# Tracing substitutions in a minibinder against GrpE

The target was protein GrpE from Embleya.

Target sequence: MNRISPGPGPLPVPTGQPPSPILASLLAEIAAQREQVTERVDELCRLRADYDGYRRHVRRDRLAVREAALVNVLTPLLPVVDGFDRARAAGDLTPGVASVVDALEDALAALGLRAFGAVGDVFDPYVHDALALHVATGVDPPICSTVHEPGYRVGDRLLRPARVTVTGPPPAGAR

Starting binder sequence: SDEEEEELKRLIMKLLSMLNGEEEATIEEQMEAVIKIFEKAKDLGMTANELFDVVLEQAEKYNQ

Computed backbone of the complex, before any changes:
Amino acid sequence: MNRISPGPGPLPVPTGQPPSPILASLLAEIAAQREQVTERVDELCRLRADYDGYRRHVRRDRLAVREAALVNVLTPLLPVVDGFDRARAAGDLTPGVASVVDALEDALAALGLRAFGAVGDVFDPYVHDALALHVATGVDPPICSTVHEPGYRVGDRLLRPARVTVTGPPPAGAR
Amino acid sequence: SDEEEEELKRLIMKLLSMLNGEEEATIEEQMEAVIKIFEKAKDLGMTANELFDVVLEQAEKYNQ
């Protein structure tokens, strides 16, 4: 019943007689091979973690370069997009031209261009340019009450702020 | 076709010259140039990403 310590004998016999030299040698070899397998598995896990980290860095860098290229191409086009928005609002688009403008807007959205700055949005000075302030009680936080020009972004990259009229409480220090 | 793709590239190069100020153009002329590009891209069955890749290629050539 008594167990012998895990010394050089692998699984000892209960009589205190050591295992045969051949059995002891085979069990020691099995233990050494199990340790080698554990070490190799640990090495493979480390290599996989390194490779996964490298892949994430490469993918992030490629996405950032593409977003920067989009910003550079799209920023000078924003006045043209504004022109289409004005023509639509004026009823100046024929059905054929309106179809093309819709395709343009769909393509820009598919590339990641997003308009922002709608009536009712909470005012955020990092992305909105306030052209005017209308003071009103009971409006807190301040909101965009009129949108003069939408803002545009691609992901987290701002192409231009929205130009808005803000309605909210009097500024600090106004009396 | 190759002819249609070359026409698309010419339309893109013309727009780039307008946007960079090398060709004077009103906003309405720029709007027409954009319309022509998207009509051609639609006729070619291009995705937005494919069109953008062609635009980048032309922009790189333009800056040489």
């Amino acid at each position: 019943m008594n167990r012998i310590s895990p010394g050089p004998g692998p699984l000892p016999v209960p009589t205190g007689q050591p295992p045969s030299p051949i059995l002891a040698s085979l069990l020691a070899e099995i233990a050494a091979q199990r340790e080698q397998v554990t070490e190799r598995v640990d090495e493979l896990c480390r290599l996989r973690a390194d490779y996964d980290g490298y892949r994430r860095h490469v993918r992030r860098d490629r996405l950032a370069v593409r977003e920067a290229a989009l910003v550079n191409v799209l920023t000078p086009l924003l006045p043209v997009v504004d022109g289409f928005d004005r023509a639509r609002a004026a009823g100046d688009l024929t059905p054929g031209v309106a179809s093309v403008v819709d395709a343009l807007e769909d393509a820009l959205a598919a590339l990641g261009l997003r308009a922002f700055g709608a009536v009712g949005d909470v005012f955020d000075p990092y992305v909105h340019d306030a052209l005017a302030l209308h003071v009103a009680t009971g409006v807190d936080p301040p909101i965009c009450s009129t949108v003069h020009e939408p803002g545009y972004r691609v992901g987290d990259r701002l192409l231009r702020p929205a130009r808005v009229t803000v309605t909210g409480p009097p500024p600090a220090g106004a009396r | 076709s190759d002819e249609e793709e070359e026409e698309l590239k010419r339309l893109i190069m013309k727009l780039l010259s307008m946007l960079n100020g090398e060709e004077e153009a009103t906003i309405e002329e720029q709007m027409e140039a954009v319309i022509k590009i998207f009509e051609k891209a639609k006729d070619l069955g291009m995705t937005a990403n494919e069109l953008f890749d062609v635009v980048l290629e032309q922009a790189e050539k333009y800056n040489q």

Every structure and binding effect described here was computed, not measured.

## Trial 1: F38N

F38N sharply decreased predicted affinity relative to the starting design, which served as the template, or best design so far. On binder helix 2, F38 had rested against target L104 and A107. The variant could not be placed reliably, probably because a small, polar amide was a poor partner for that nonpolar patch.

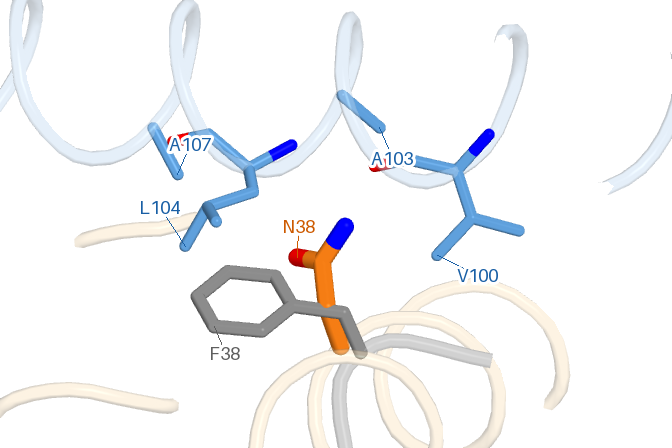
F38N overlaid on the template's pose, with the old side chain gray, the new one orange, and target V100, A103, L104 and A107 blue. Throughout, dashed lines are the polar contacts of just the one model drawn; a bond that most other predictions lack is treated as absent in the text.

## Trial 2: A48G

The calculation strongly disfavored A48G. The alanine, on binder helix 3, had touched target A107 and L111, and no dependable binding geometry emerged without it. Glycine removes the methyl group and tends to destabilize helices, so either effect could have contributed.

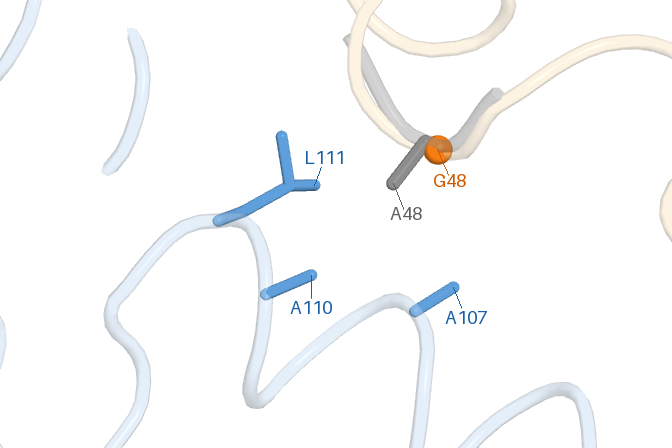
A48G overlaid on the template's pose, beside target A107, A110 and L111.

## Trial 3: V34S

With V34S, predicted affinity fell steeply. V34 on binder helix 2 had nestled among target V80, F84 and L104. The serine variant's placement was uncertain, but burying a hydroxyl among side chains that offer no hydrogen bonds would likely be costly.

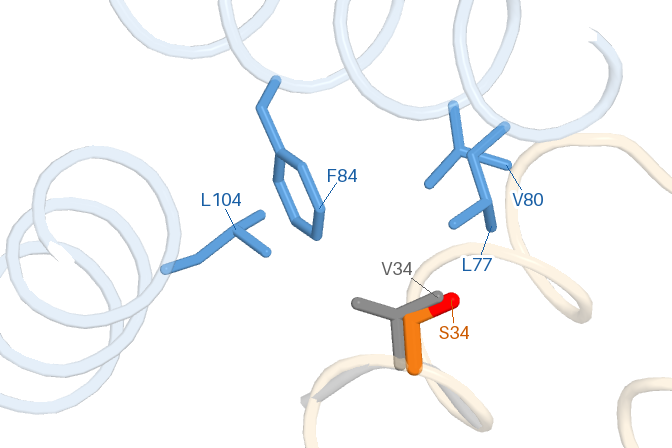
V34S overlaid on the template's pose, among target L77, V80, F84 and L104.

## Trial 4: F38I

Predicted affinity decreased with F38I. The binder lost the ring that had met target L104 and A107, and no clear arrangement replaced it. Isoleucine cost less than asparagine had, suggesting that nonpolar character helped here but that the ring's size or shape also mattered.

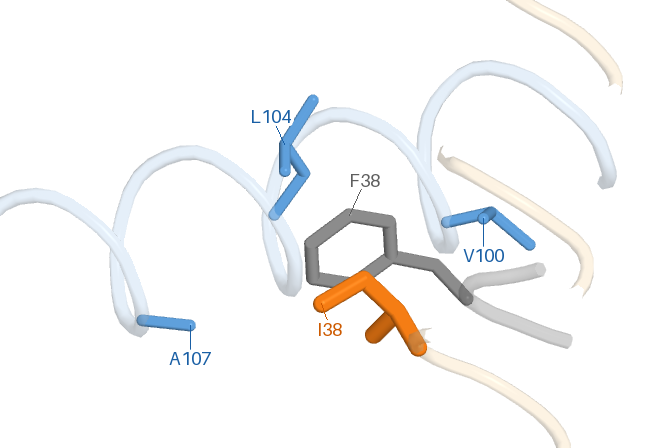
F38I with target V100, L104 and A107.

## Trial 5: D53T

D53T was disfavored by the calculation. The aspartate on binder helix 3 had formed a salt bridge with target R66. Neutral threonine cannot supply that charge pairing, a plausible cause of the decline, although the variant's own contacts were unresolved.

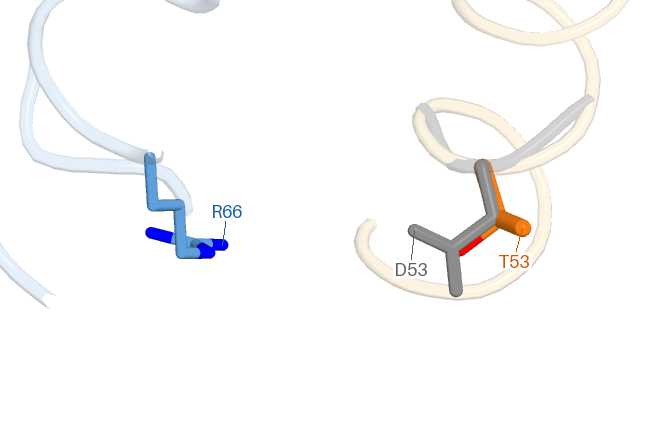
D53T with target R66.

## Trial 6: F52I

Predicted affinity fell with F52I. From binder helix 3, F52 had spanned target R66, L70, V73 and L111. The altered complex was too uncertain to interpret, but a shorter, branched side chain probably could not cover such a broad surface.

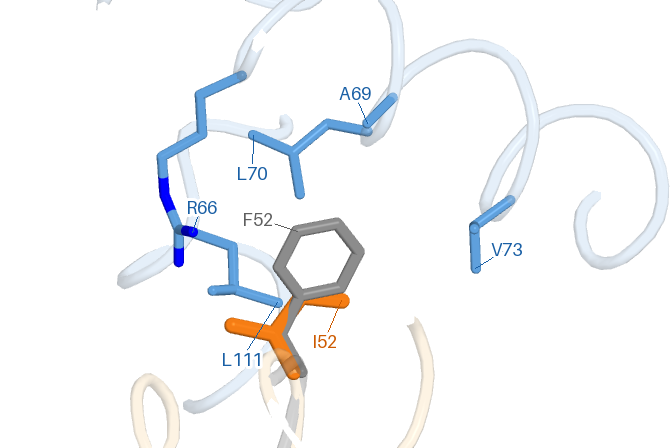
F52I overlaid on the template's pose, near target R66, A69, L70, V73 and L111.

## Trial 7: I27F

I27F brought a large decrease in predicted affinity. I27 on binder helix 2 had leaned on target P79, whereas the phenylalanine variant found no well-defined placement. Both residues are nonpolar, so hydrophobicity alone was apparently insufficient, and the bulky ring may have fitted poorly.

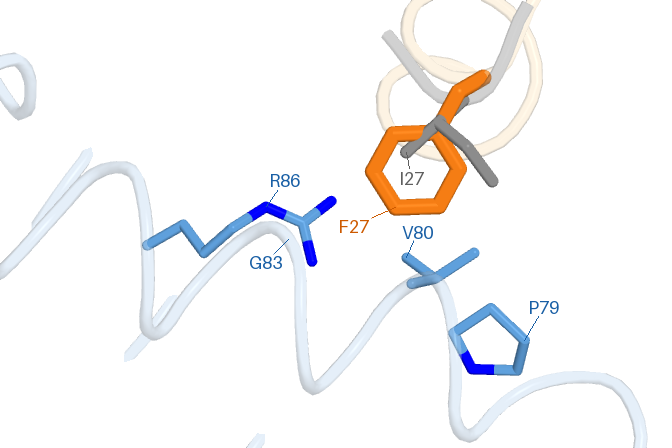
I27F with target P79, V80, G83 and R86.

## Trial 8: E39I

Predicted affinity rose substantially with E39I, and this variant became the template. The old and new side chains on binder helix 2 both contacted target V100, so the partner stayed while the chemistry changed. Isoleucine probably suited the valine better, providing nonpolar surface without the cost of drawing a carboxylate away from water.

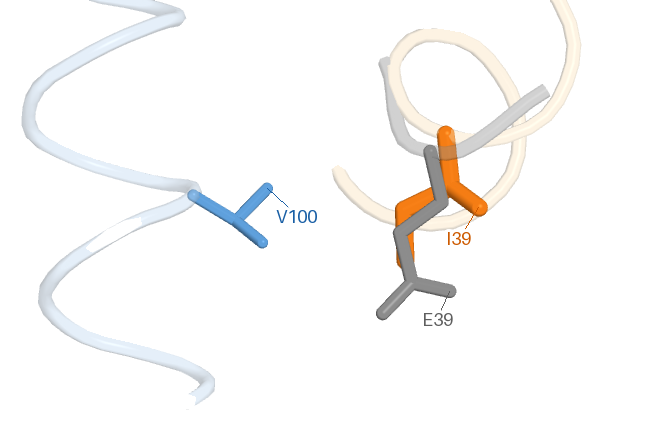
E39I with target V100.

## Trial 9: N49E

The calculation favored N49E, which joined E39I in the template. N49 on binder helix 3 had hydrogen-bonded to target R66, yet E49 held no consistent target contact at this stage.

Elsewhere, binder Q30, V34 and F52 gained contacts with target V80, F84 and L108, respectively. Binder I27 and V34 lost target V80, and binder A48 lost target L111. Attraction between glutamate and the nearby arginine may have helped, but the contacts did not establish a cause.

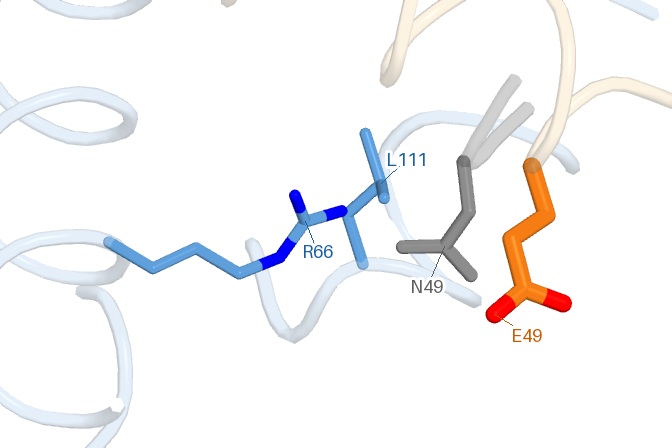
N49E with target R66 and L111.

## Trial 10: I27Y

I27Y was heavily disfavored by the calculation. The binder's isoleucine had met target P79, but the tyrosine variant gave no trustworthy geometry. This echoed the phenylalanine result and suggested that an aromatic ring was awkward here, with or without a hydroxyl.

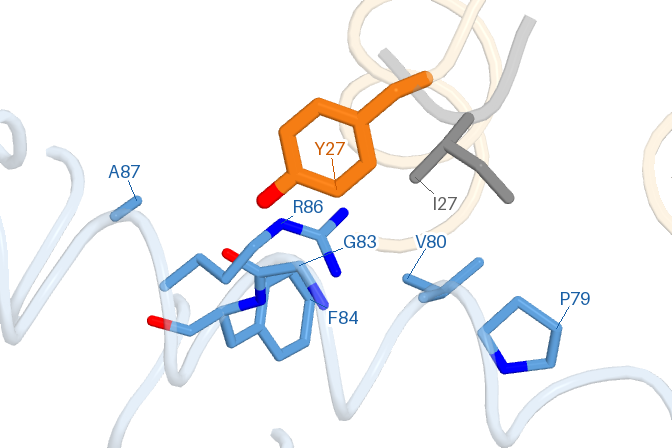
I27Y with target P79, V80, G83, F84, R86 and A87.

## Trial 11: I35E

Predicted affinity fell sharply with I35E. On binder helix 2, I35 had lain against target F84 and V100, and its replacement left the binding mode uncertain. This was roughly the chemical reverse of E39I, and the nonpolar surface around target V100 again seemed inhospitable to a carboxylate.

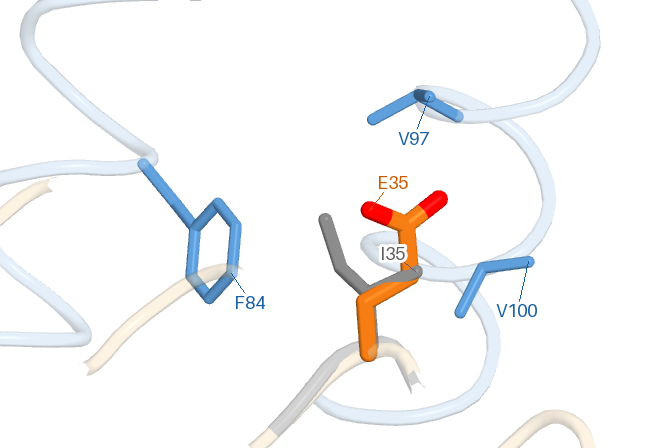
I35E overlaid on the template's pose, near target F84, V97 and V100.

## Trial 12: V34I

V34I greatly decreased predicted affinity. Binder V34 had touched target F84 and L104, while I34 met target L77, V80 and L104. Farther away, binder L56 lost contact with target R66. The extra carbon may have shifted how the helices sat together. Taken with V34S, this suggested a site selective for both size and nonpolar character.

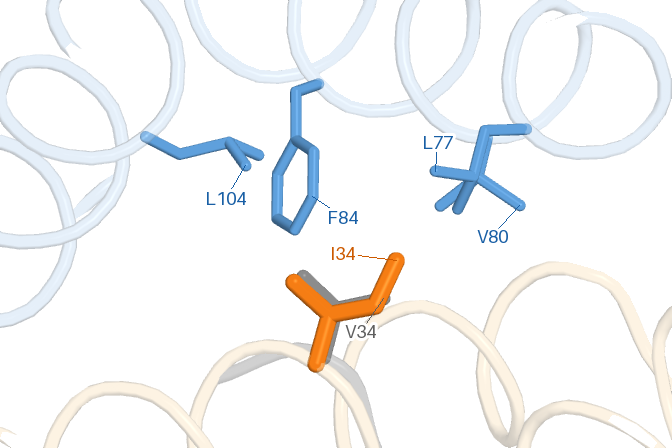
V34I with target L77, V80, F84 and L104.

## Trial 13: I35L

I35L left predicted affinity essentially unchanged, and the template kept I35. Leucine retained target F84 but gave up target V100, which binder I39 picked up. Binder I27 and V34 gained target V80 as binder Q30 lost it, and V34 parted from target F84 and L104. These exchanges may have balanced out, with leucine preserving the nonpolar character that glutamate had removed.

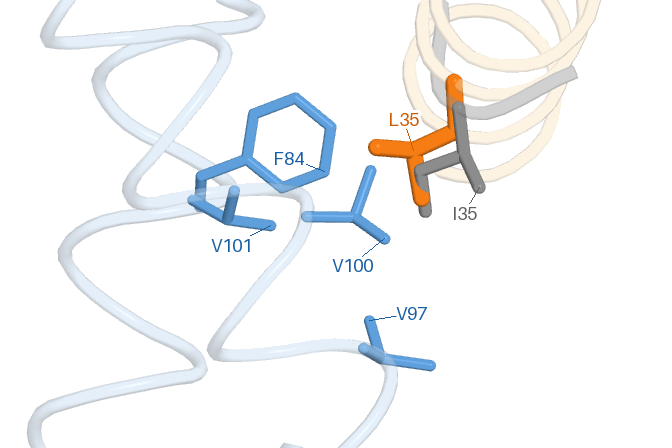
I35L with target F84, V97, V100 and V101.

## Trial 14: I27E

The calculation strongly disfavored I27E. Binder position 27 traded its contact with target P79 for a salt bridge to target R86. Binder V34 gained target V80, while L19 on binder helix 1 lost target L77. In this template, the new charge pair apparently failed to compensate for the lost packing.

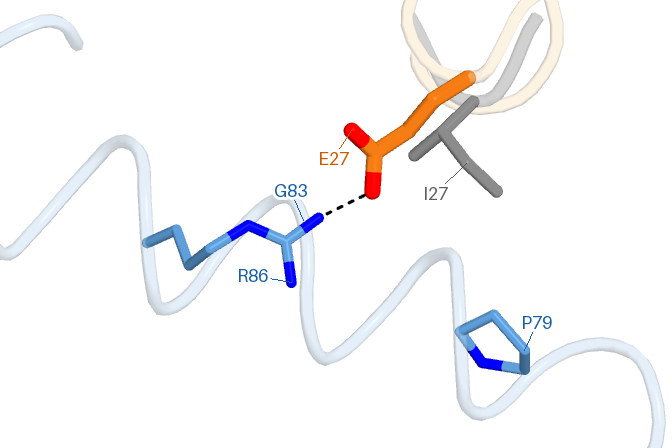
I27E with target P79, G83 and R86.

## Trial 15: M31K

M31K produced a steep fall in predicted affinity. M31 on binder helix 2 had stretched across target V80, G83 and F84, where glycine's lack of a side chain leaves room for a neighbor. The variant could not be positioned with confidence. Lysine is also long and flexible, so its charge was the likelier problem.

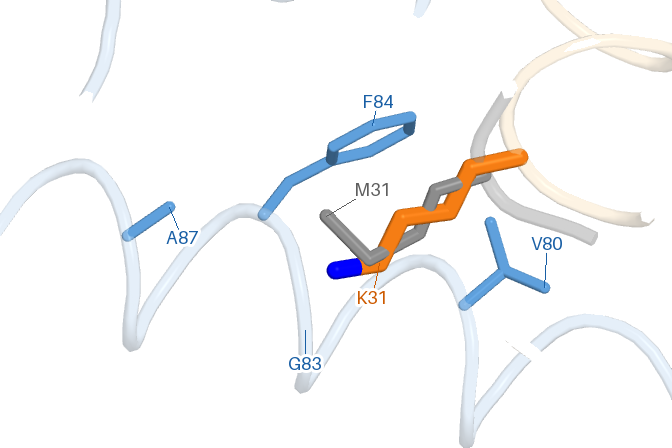
M31K with target V80, G83, F84 and A87.

## Trial 16: I27P

Predicted affinity decreased markedly with I27P. The isoleucine's contact with target P79 gave way to an unresolved complex. Proline has less reach and restricts the backbone, so it may have altered either the packing or the shape of binder helix 2.

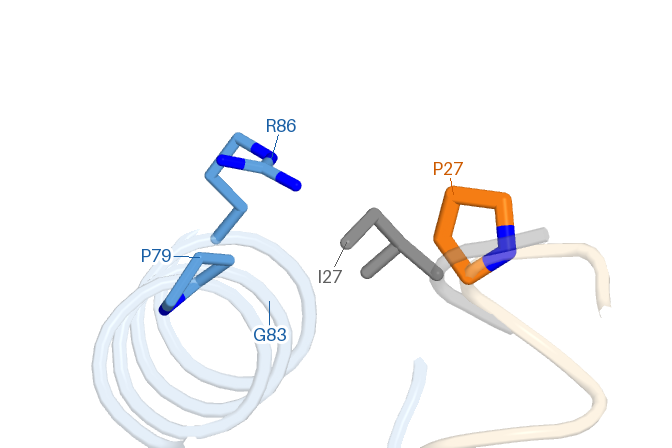
I27P with target P79, G83 and R86.

## Trial 17: A59K

With A59K, predicted affinity increased, and the substitution entered the template alongside E39I and N49E. A59 on binder helix 3 had only grazed target V73, whereas the longer lysine reached polar target N72.

Binder I27 and V34 also gained target V80, and binder I39 gained target V100. Binder Q30 lost target V80, and binder V34 lost target F84 and L104. The added reach plausibly helped, though its effect could not be separated from these shifts.

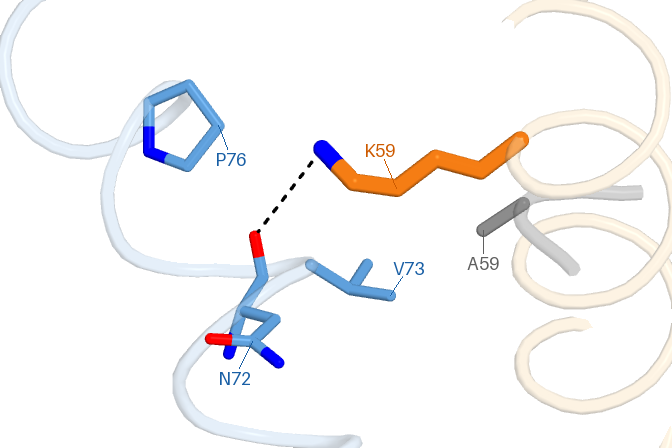
A59K with target N72, V73 and P76.

## Trial 18: I27E

Repeated on the updated template, I27E left predicted affinity about level and was not kept. Binder I27 had contacted target P79 and V80, and E27 again formed a salt bridge with target R86. This time binder L19 did not lose target L77. Only A59K distinguished this template from that of trial 14, so a distant substitution had changed the computed cost of the same glutamate, by a mechanism that remained unclear.

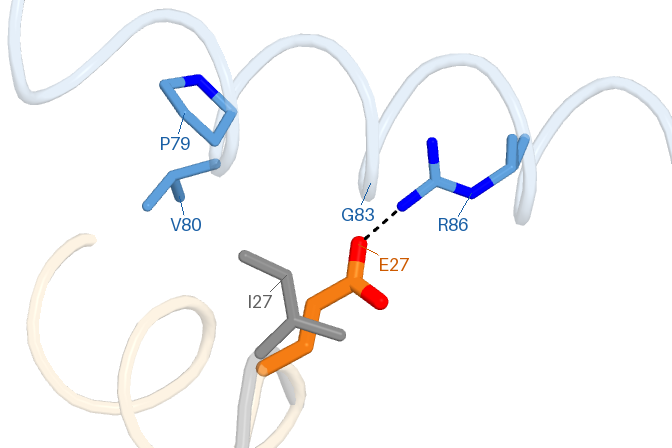
I27E with target P79, V80, G83 and R86.

## The final design

The best design carried E39I, N49E and A59K. The calculation favored it strongly over the start and modelled its interface with confidence. In this complex, binder E49 formed a salt bridge with target R66 and touched target L111, contacts that had not been steady when it was introduced.

Final binder sequence: SDEEEEELKRLIMKLLSMLNGEEEATIEEQMEAVIKIFIKAKDLGMTAEELFDVVLEQKEKYNQ

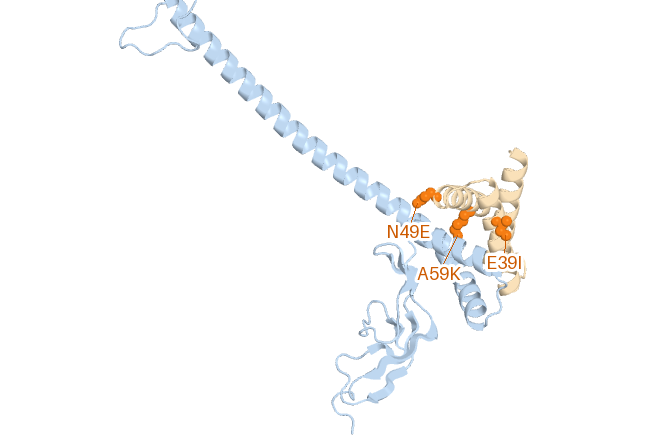
The final complex, with the target pale blue, the binder pale orange, and the side chains from E39I, N49E and A59K as orange spheres.

## What this target wants from a binder

The predictions favored a nonpolar face on binder helix 2, with M31, V34, I35, F38 and I39 covering target V80, G83, F84, V100, A103, L104 and A107. Position 34 preferred valine to serine or isoleucine, position 35 accepted isoleucine or leucine, and position 38 preferred its aromatic ring. Nearby, binder I27 met target P79 and V80, while binder L19, which was never varied, met target L77.

On binder helix 3, the predictions favored alanine at 48 against target A107 and L111, and phenylalanine at 52 over target L70, V73 and L111. They also favored acidic side chains at binder 49 and 53 beside target R66, and lysine at binder 59 reaching target N72.

The calculations argued against putting charge or polarity into the nonpolar face, replacing either interface phenylalanine with isoleucine, introducing glycine at binder 48, or placing aromatics or proline at binder 27. Glutamate at 27 was at best neutral for predicted affinity, despite its salt bridge.